The binder covers one helical face of the target, a rubrerythrin diiron-binding domain-containing protein from unclassified Candidatus Aminicenantes. That face is mixed. Greasy side chains form its middle, with charged and amide side chains around and among them, so a binder has to offer both oily and polar partners. The binder is a minibinder of 85 residues that meets this face with two helices. Every structure and every binding result described here comes from computation, and none has been measured.

Target sequence: MTNDIYLQARIILDQMQAVEFAAADIYRRFAASFPADRIFWQGLAEDEDGHAAMVSELKAALLRNGAPFEVARLNFAILVTFRQGIEQQSMRLQRGEISRRTALFIARDLEKSLIERSFFDAIRSEKPGFRMVQEKIRRETEGHLERLQNYILTLFP

Starting binder sequence: ERERRRERREERERMYAALWSQMMFFLFLLLKLLQKLKKKLSKETYDKAVNRLIEIQDKVNEAYDEAMEELRREEEEDEEEEEEE

The predicted pose of the binder on its target:
Amino acid sequence: MTNDIYLQARIILDQMQAVEFAAADIYRRFAASFPADRIFWQGLAEDEDGHAAMVSELKAALLRNGAPFEVARLNFAILVTFRQGIEQQSMRLQRGEISRRTALFIARDLEKSLIERSFFDAIRSEKPGFRMVQEKIRRETEGHLERLQNYILTLFP
Amino acid sequence: ERERRRERREERERMYAALWSQMMFFLFLLLKLLQKLKKKLSKETYDKAVNRLIEIQDKVNEAYDEAMEELRREEEEDEEEEEEE
């Protein structure tokens, strides 16, 4: 692995981890703001903290991987925009501009966008352990979208 | 007073996170430009430039981590003050 590919991968993983932390933070804020859904939001927040920890494992693996990493084409500006968008919603929440229903739709759209952008595949490795961690994050994100869709249907049929 | 300090800390946190993200974006763009110049540079010059970018990333992350730790300590001091009252 050359140092420029290592730097590129590290920058991407740092930003992905920041997105996971931002998601966990807004879900905790939703839990505080909407007590009727507290357990639901806390569960999602815990999962996003876990994803951030998995990204740390991926960062550590960059140094130990014997095979070269490849970095897929990625619109990094969009990844930065994800984090900024989450922060903007957090500020709207602080101003009292987000209802219970709107919070659920915000989370649904966030999880859906993470899946559609395929950020989890940005760094390609032949190592099965690296791929397994990436796949776990992807599958859990897909599960979040399904849980949100079902929860919304339960509350607003 | 205490509520005002909390609000200012939250504003500082958002500012630090935004600056960190902007710096990472600029670093990514610099790396992409350097990669386009790779064939025009000696290996030695290219590798030195990449290593400098790595050093910059480390320093930016370190500064961000230090700023965030300071906010955490200030929050803990306010929490201790509340408990004593």

On the target, Leu7, Ile11, Phe76 and Ala77 supply much of the greasy surface, while Asn3, Asp4, Gln8, Asp14, Gln15, Arg83, Glu87 and Gln94 supply polar partners. In the starting model, the binder's helix 1 lays Phe25, Leu27, Phe28 and Leu31 along the greasy part, with Arg14 near one end. Helix 2 adds Tyr46, Val50, Asn51 and Ile54 around Asn3, Asp4 and Leu7. Each design below is compared with the parent, the best design so far.

## Design 1: position 30

Binding by the variant with lysine in place of Leu30 is predicted to trail that of the parent, which stays as it was. Leu30 sits on helix 1 and has no steady contact with the target, and neither does Lys30. The one recorded change at the interface is nearby, where the binder's Gln35 loses its hydrogen bond to the target's Gln8. A charged side chain may suit this position less well than a greasy one, but the contacts don't settle why.

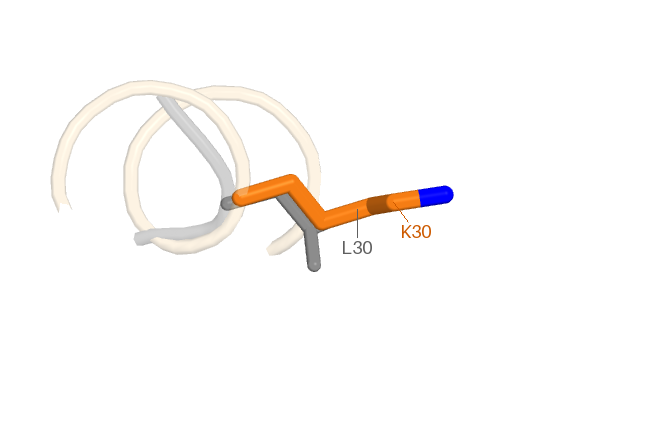
Lysine (orange) in place of Leu30 (gray) on the binder, with no target residue (blue elsewhere in these close-ups) near enough to be drawn. In every panel, a dashed line is a polar contact in that particular model; the text follows the consensus of the predictions, so the two can differ.

## Design 2: position 14

When isoleucine takes the place of Arg14, the modelled complex with the target is weaker, so the parent keeps its arginine. In the parent, Arg14 on helix 1 lies against the target's Glu87 and Met91, forms a salt bridge with Glu87 and hydrogen-bonds to Gln94. Ile14 keeps only the contact with Met91. The likely reason is charge: isoleucine can't answer the acidic Glu87.

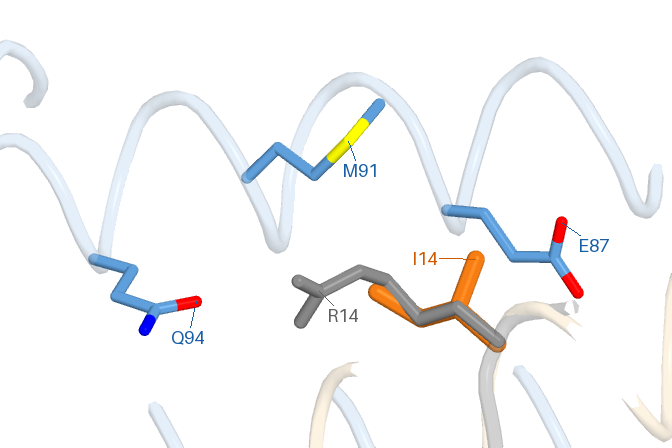
Isoleucine in place of Arg14, shown with the target's Glu87, Met91 and Gln94.

## Design 3: positions 18, 27 and 57

For the variant with asparagine in place of Ala18, valine in place of Leu27 and asparagine in place of Gln57, the predicted binding affinity improves. All three mutations are carried forward into a new parent. On helix 1, Ala18 only grazes the target's Arg83, whereas Asn18 hydrogen-bonds to both Arg83 and Glu87. Val27 still rests on Ile11. On helix 2, Asn57 keeps its contact with Leu7 but gives up the contacts Gln57 makes with Arg10 and Asp14. Lys38 also loses its salt bridge with Asp4. The new polar contacts of Asn18 may outweigh these losses, though the three mutations are not tested apart.

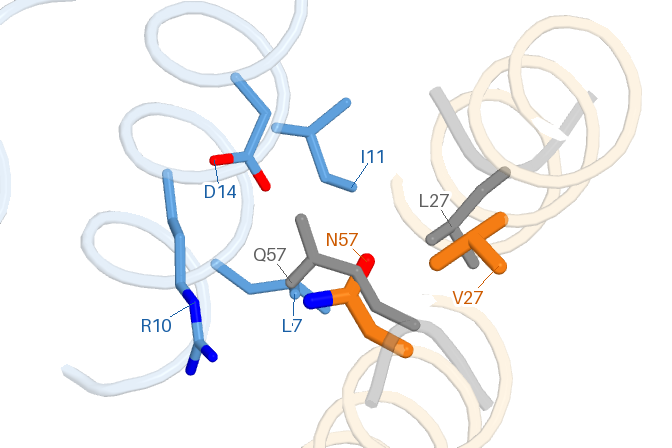
Asparagine in place of Gln57 and valine in place of Leu27, shown with the target's Leu7, Arg10, Ile11 and Asp14.

## Design 4: positions 25, 35 and 51

Valine in place of Phe25, asparagine in place of Gln35 and glutamine in place of Asn51 on the binder: predicted binding is about level with the parent, which stays. Phe25, on helix 1, rests on the target's Phe76; Val25 touches both Phe76 and Val80. Further along that helix, Asn35 no longer has the hydrogen bond Gln35 makes to Gln8. On helix 2, Gln51 keeps the bond to Asn3. Small gains and losses may cancel here, but the trio can't show which mutation matters.

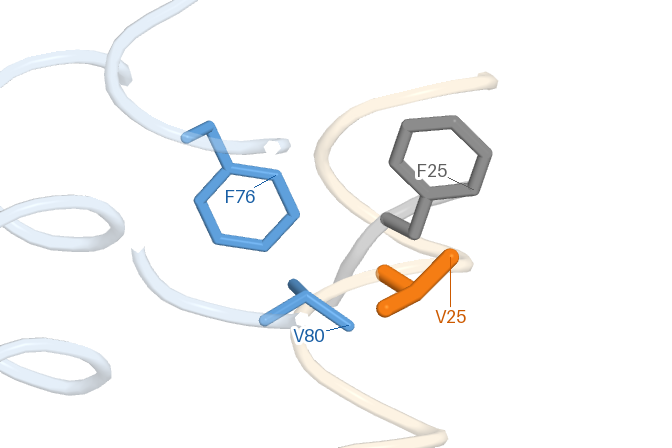
Valine in place of Phe25, shown with the target's Phe76 and Val80.

## Design 5: position 31

The predicted affinity conferred by tyrosine in place of Leu31 trails that of the parent by a wide margin, and Leu31 is retained. This helix 1 leucine lies against the target's Asp4, Leu7 and Gln8. Tyr31 still meets Leu7 and Gln8, reaches Ile11 and even gains a hydrogen bond to Gln8. Elsewhere, Arg14 loses its contacts with Glu87 and Met91, and Asn18 loses its bond to Arg83. The larger ring may disturb the fit of the helix, since the local contacts alone would not predict so large a drop.

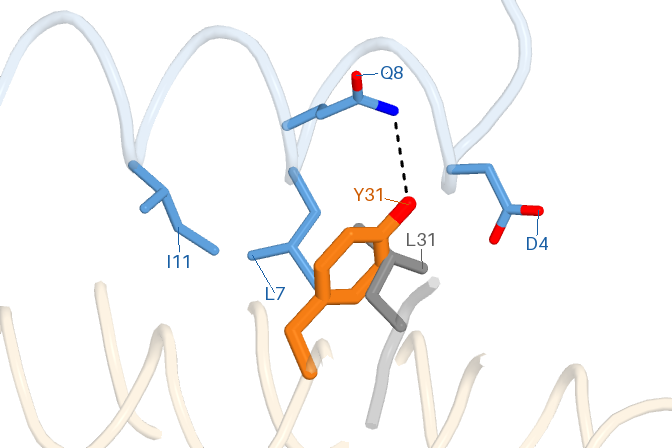
Tyrosine in place of Leu31, shown with the target's Asp4, Leu7, Gln8 and Ile11.

## Design 6: position 25

Predicted binding verdict, leucine in place of Phe25 in the binder: improved. The mutation is carried forward, so the parent now has Leu25. Phe25 rests on the target's Phe76 alone, while Leu25 covers both Phe76 and Ala77. A smaller, flexible greasy side chain may fit this patch better than an aromatic ring.

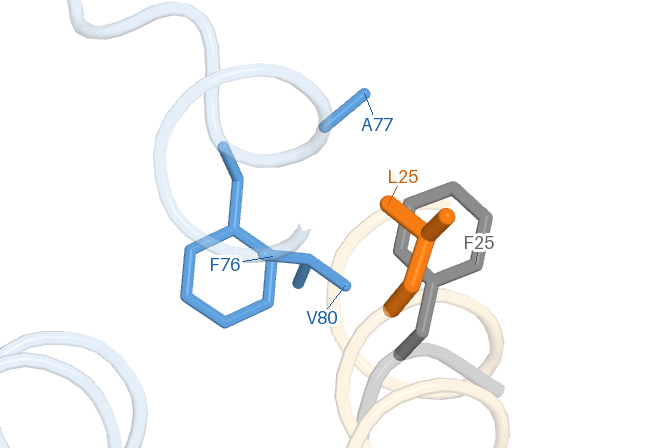
Leucine in place of Phe25, shown with the target's Phe76, Ala77 and Val80.

## Design 7: position 50

Binding by the variant with histidine in place of Val50 is predicted to fall short of the parent's, and the parent is unchanged. Val50, on helix 2, nestles against the target's Asn3 and Asp4. His50 makes only loose contact with Asn3, Asp4 and Leu7. Its neighbours shift too: Asn51 loses its hydrogen bond to Asn3, and Ile54 its contact with the same residue. A polar ring is probably a poor substitute for a compact greasy side chain here.

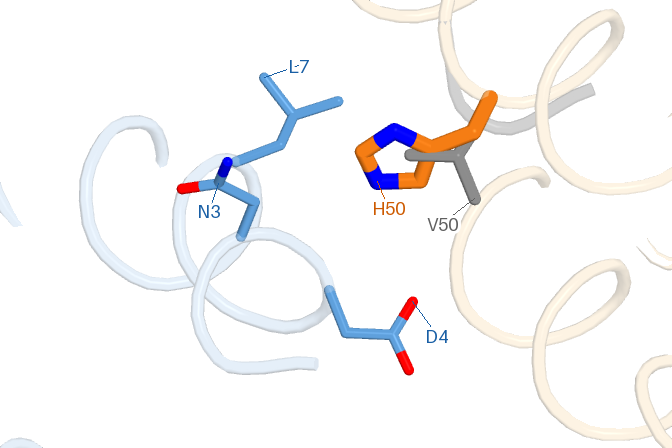
Histidine in place of Val50, shown with the target's Asn3, Asp4 and Leu7.

## Design 8: positions 18, 25 and 53

When tyrosine replaces Asn18, methionine replaces Leu25 and tyrosine replaces Leu53, the modelled complex with the target is far weaker, and the parent stays. In the parent, Asn18 bonds to the target's Arg83 and Glu87, Leu25 covers Phe76 and Ala77, and Leu53 on helix 2 lightly brushes Leu7. The model can't place the variant on the target reliably, so its new contacts can't be read. Two added bulky rings may be hard to fit, but no single mutation can be blamed.

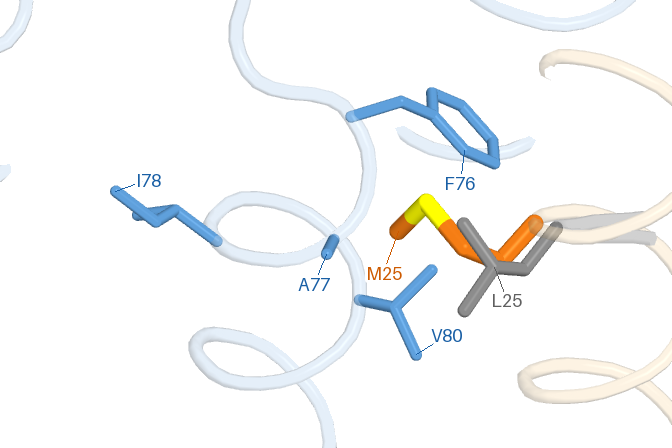
Methionine in place of Leu25, laid onto the earlier design's pose, with the target's Phe76, Ala77, Ile78 and Val80.

## Design 9: positions 18, 28 and 54

For the variant with aspartate in place of Asn18, leucine in place of Phe28 and valine in place of Ile54, the predicted binding affinity holds roughly steady; the parent remains. Asp18 forms a salt bridge with the target's Arg83 and a hydrogen bond to Gln84, but also brings its negative charge close to Glu87. Leu28, on helix 1, keeps Gln8, Ile11 and Phe76 and gives up Ile12. Val54, on helix 2, keeps Leu7 and loses Asn3. At position 18, attraction to Arg83 may be offset by repulsion from Glu87.

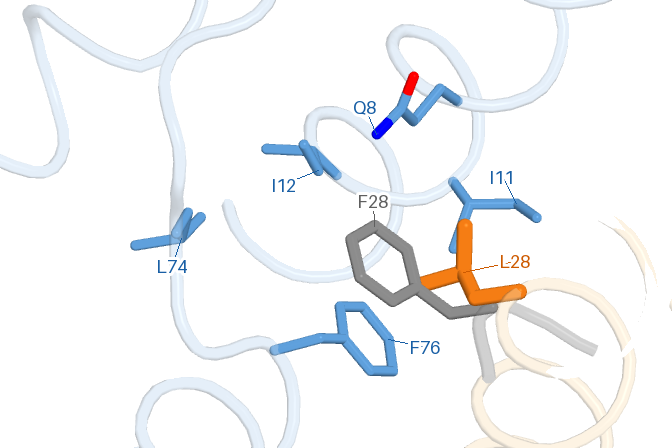
Leucine in place of Phe28, shown with the target's Gln8, Ile11, Ile12, Leu74 and Phe76.

## Design 10: position 24

Glutamine in place of Met24 on the binder: predicted binding is about flat against the parent, which is kept. Met24, on helix 1, rests on the target's Phe76. Gln24 leaves that ring, settles against Ile11 and hydrogen-bonds to Asp14 and Gln15. Polar contacts seem to make up for the greasy one that is lost.

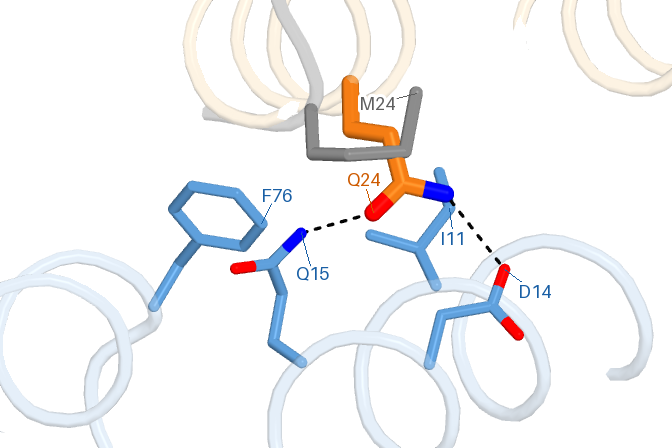
Glutamine in place of Met24, shown with the target's Ile11, Asp14, Gln15 and Phe76.

## Design 11: positions 25, 28 and 38

The predicted affinity conferred by phenylalanine in place of Leu25, leucine in place of Phe28 and leucine in place of Lys38 roughly equals that of the parent, which stays. Phe25 still meets the target's Phe76 but not Ala77, and Leu28 loses only Ile12. Lys38, near the end of helix 1, is merely close to Asp4, and Leu38 has no steady contact. Gln35 also loses its bond to Gln8. The contacts don't explain why these losses cost so little.

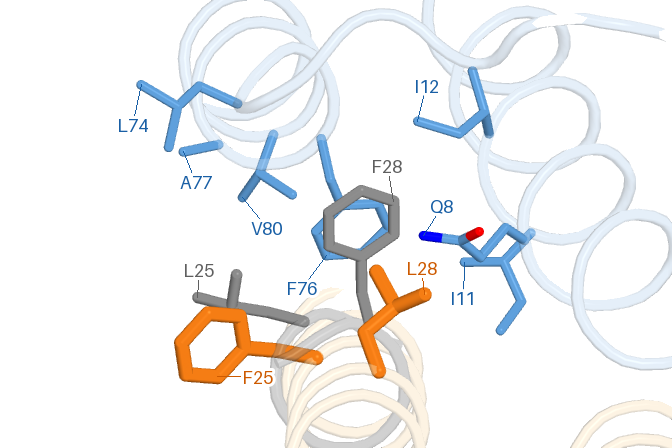
Leucine in place of Phe28 and phenylalanine in place of Leu25, shown with the target's Gln8, Ile11, Ile12, Leu74, Phe76, Ala77 and Val80.

## Design 12: position 6

Predicted binding verdict, lysine in place of Arg6 in the binder: more or less steady, with the parent unchanged. Position 6 lies near the start of helix 1, and neither side chain has a steady contact with the target. The swap also preserves the positive charge, so a small effect is unsurprising.

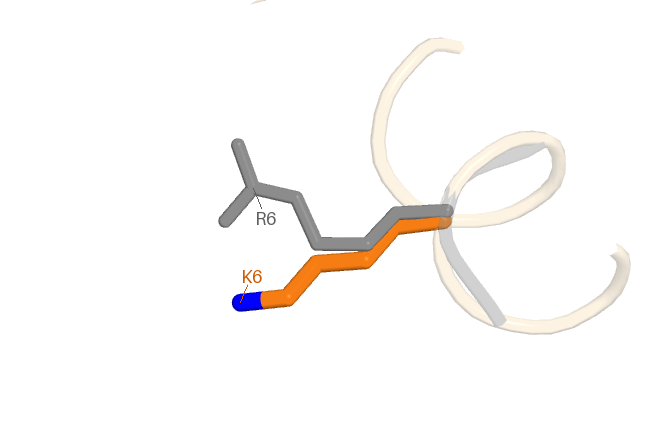
Lysine in place of Arg6, with no target residue near enough to be drawn.

## Design 13: positions 19, 28 and 35

Binding by the variant with isoleucine in place of Leu19, leucine in place of Phe28 and methionine in place of Gln35 is predicted to resemble that of the parent, which stays. All three sit on helix 1. Position 19 has no steady target contact with either side chain. Leu28 keeps the target's Gln8 and Phe76 but loses Ile11 and Ile12, and Met35 swaps a hydrogen bond to Gln8 for a loose touch. Asn18 gains a bond to Gln84, which may help to balance the losses.

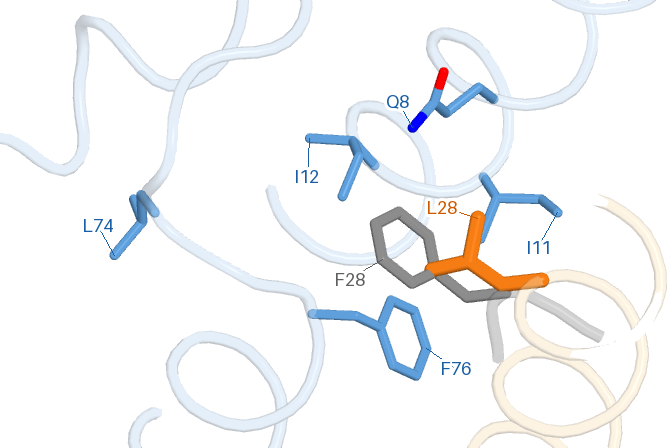
Leucine in place of Phe28, shown with the target's Gln8, Ile11, Ile12, Leu74 and Phe76.

## Design 14: positions 10, 53 and 61

When asparagine replaces Glu10, glutamine replaces Leu53 and phenylalanine replaces Asn61, the modelled complex with the target is much weaker, and the parent is kept. Glu10, on helix 1, hydrogen-bonds to the target's Gln94. On helix 2, Leu53 and Asn61 have only light contact with Leu7 and Asp14. The variant's placement on the target is too uncertain to interpret, so the contacts can't say which mutation does the harm.

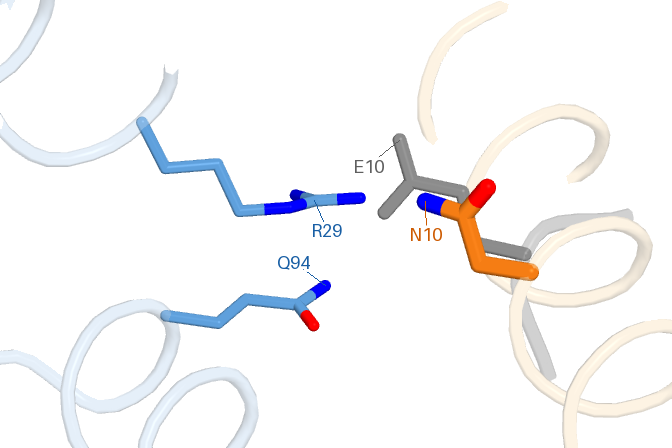
Asparagine in place of Glu10, shown with the target's Arg29 and Gln94.

## Design 15: positions 14, 21 and 28

For the variant with methionine in place of Arg14, leucine in place of Ser21 and glutamine in place of Phe28, the predicted binding affinity declines sharply; the parent stays. All three lie on helix 1. Met14 keeps the target's Met91 but loses Glu87. Leu21 rests on Val80 and gives up hydrogen bonds to Gln15 and Arg83. Gln28 touches only Ile11, where Phe28 also covers Gln8, Ile12 and Phe76. Polarity is probably mismatched at several points, though their shares can't be separated.

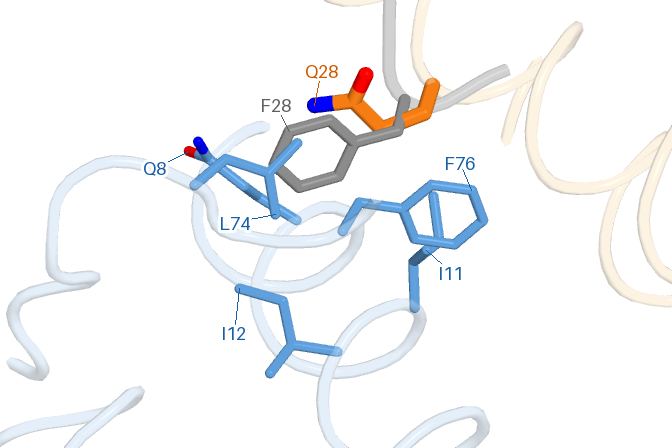
Glutamine in place of Phe28, shown with the target's Gln8, Ile11, Ile12, Leu74 and Phe76.

## Design 16: positions 31, 50 and 51

Phenylalanine in place of Leu31, isoleucine in place of Val50 and serine in place of Asn51 on the binder: predicted binding is far down against the parent, which is kept. Phe31 touches the same target residues as Leu31, namely Asp4, Leu7 and Gln8. Ile50 keeps Asn3 and Asp4 and adds Leu7, while Ser51 loses the hydrogen bond to Asn3. Serine's shorter side chain may be part of the problem, but the contacts don't account for the size of the fall.

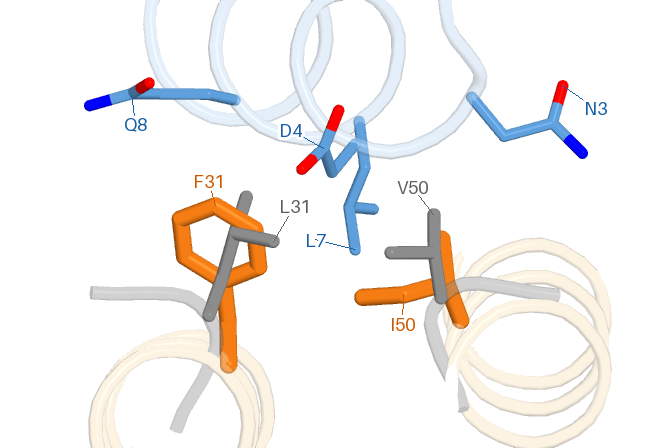
Phenylalanine in place of Leu31 and isoleucine in place of Val50, shown with the target's Asn3, Asp4, Leu7 and Gln8.

## The final design

The best design overall is the one from design 6. It differs from the start by Asn18, Leu25, Val27 and Asn57, and its predicted binding is far better than the starting binder's.

Final binder sequence: ERERRRERREERERMYANLWSQMMLFVFLLLKLLQKLKKKLSKETYDKAVNRLIEINDKVNEAYDEAMEELRREEEEDEEEEEEE

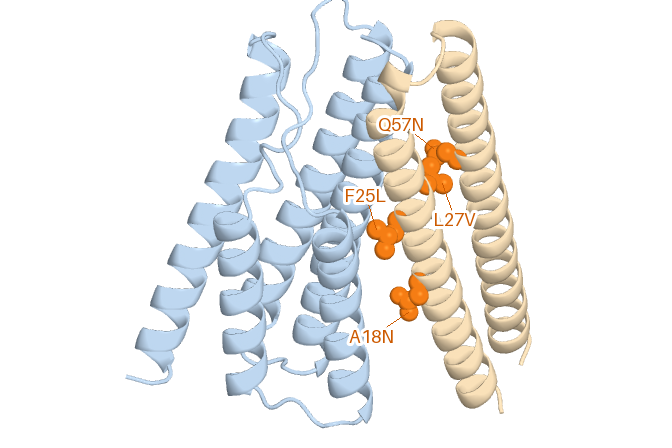
The whole final complex, with the target in pale blue, the binder in pale orange and the side chains that differ from the start as orange spheres.

## What this target wants from a binder

The predictions favor a greasy strip on helix 1, facing the target's Leu7, Ile11 and Phe76. Position 31 is the most demanding: leucine is favored, tyrosine alone is far worse, and phenylalanine appears in a trio that fares just as badly. Position 25 is looser. Leucine beats phenylalanine when tested alone, yet valine, or a return to phenylalanine, is tolerated among other mutations. Position 28 accepts phenylalanine or leucine, while glutamine appears only in a much weaker trio.

The polar edge matters as well. Arginine at position 14 suits the target's Glu87; isoleucine there is worse, and methionine occurs in a failing trio. At position 18, asparagine can serve both Arg83 and Glu87. Aspartate is tolerated in company, and tyrosine is best avoided, with the doubt that it was tried only alongside other mutations.

On helix 2, a compact greasy valine at position 50 is favored over histidine, while isoleucine remains unresolved. At position 51, a side chain that can reach Asn3 looks useful: glutamine keeps that bond in a trio that holds level, and serine loses it in one that does not.

Contact lists have limits. Lysine at position 30 weakens predicted binding without touching the target, so greasy positions off the interface deserve care too. Positions 6 and 24 are more forgiving, at least toward the single swaps tried there.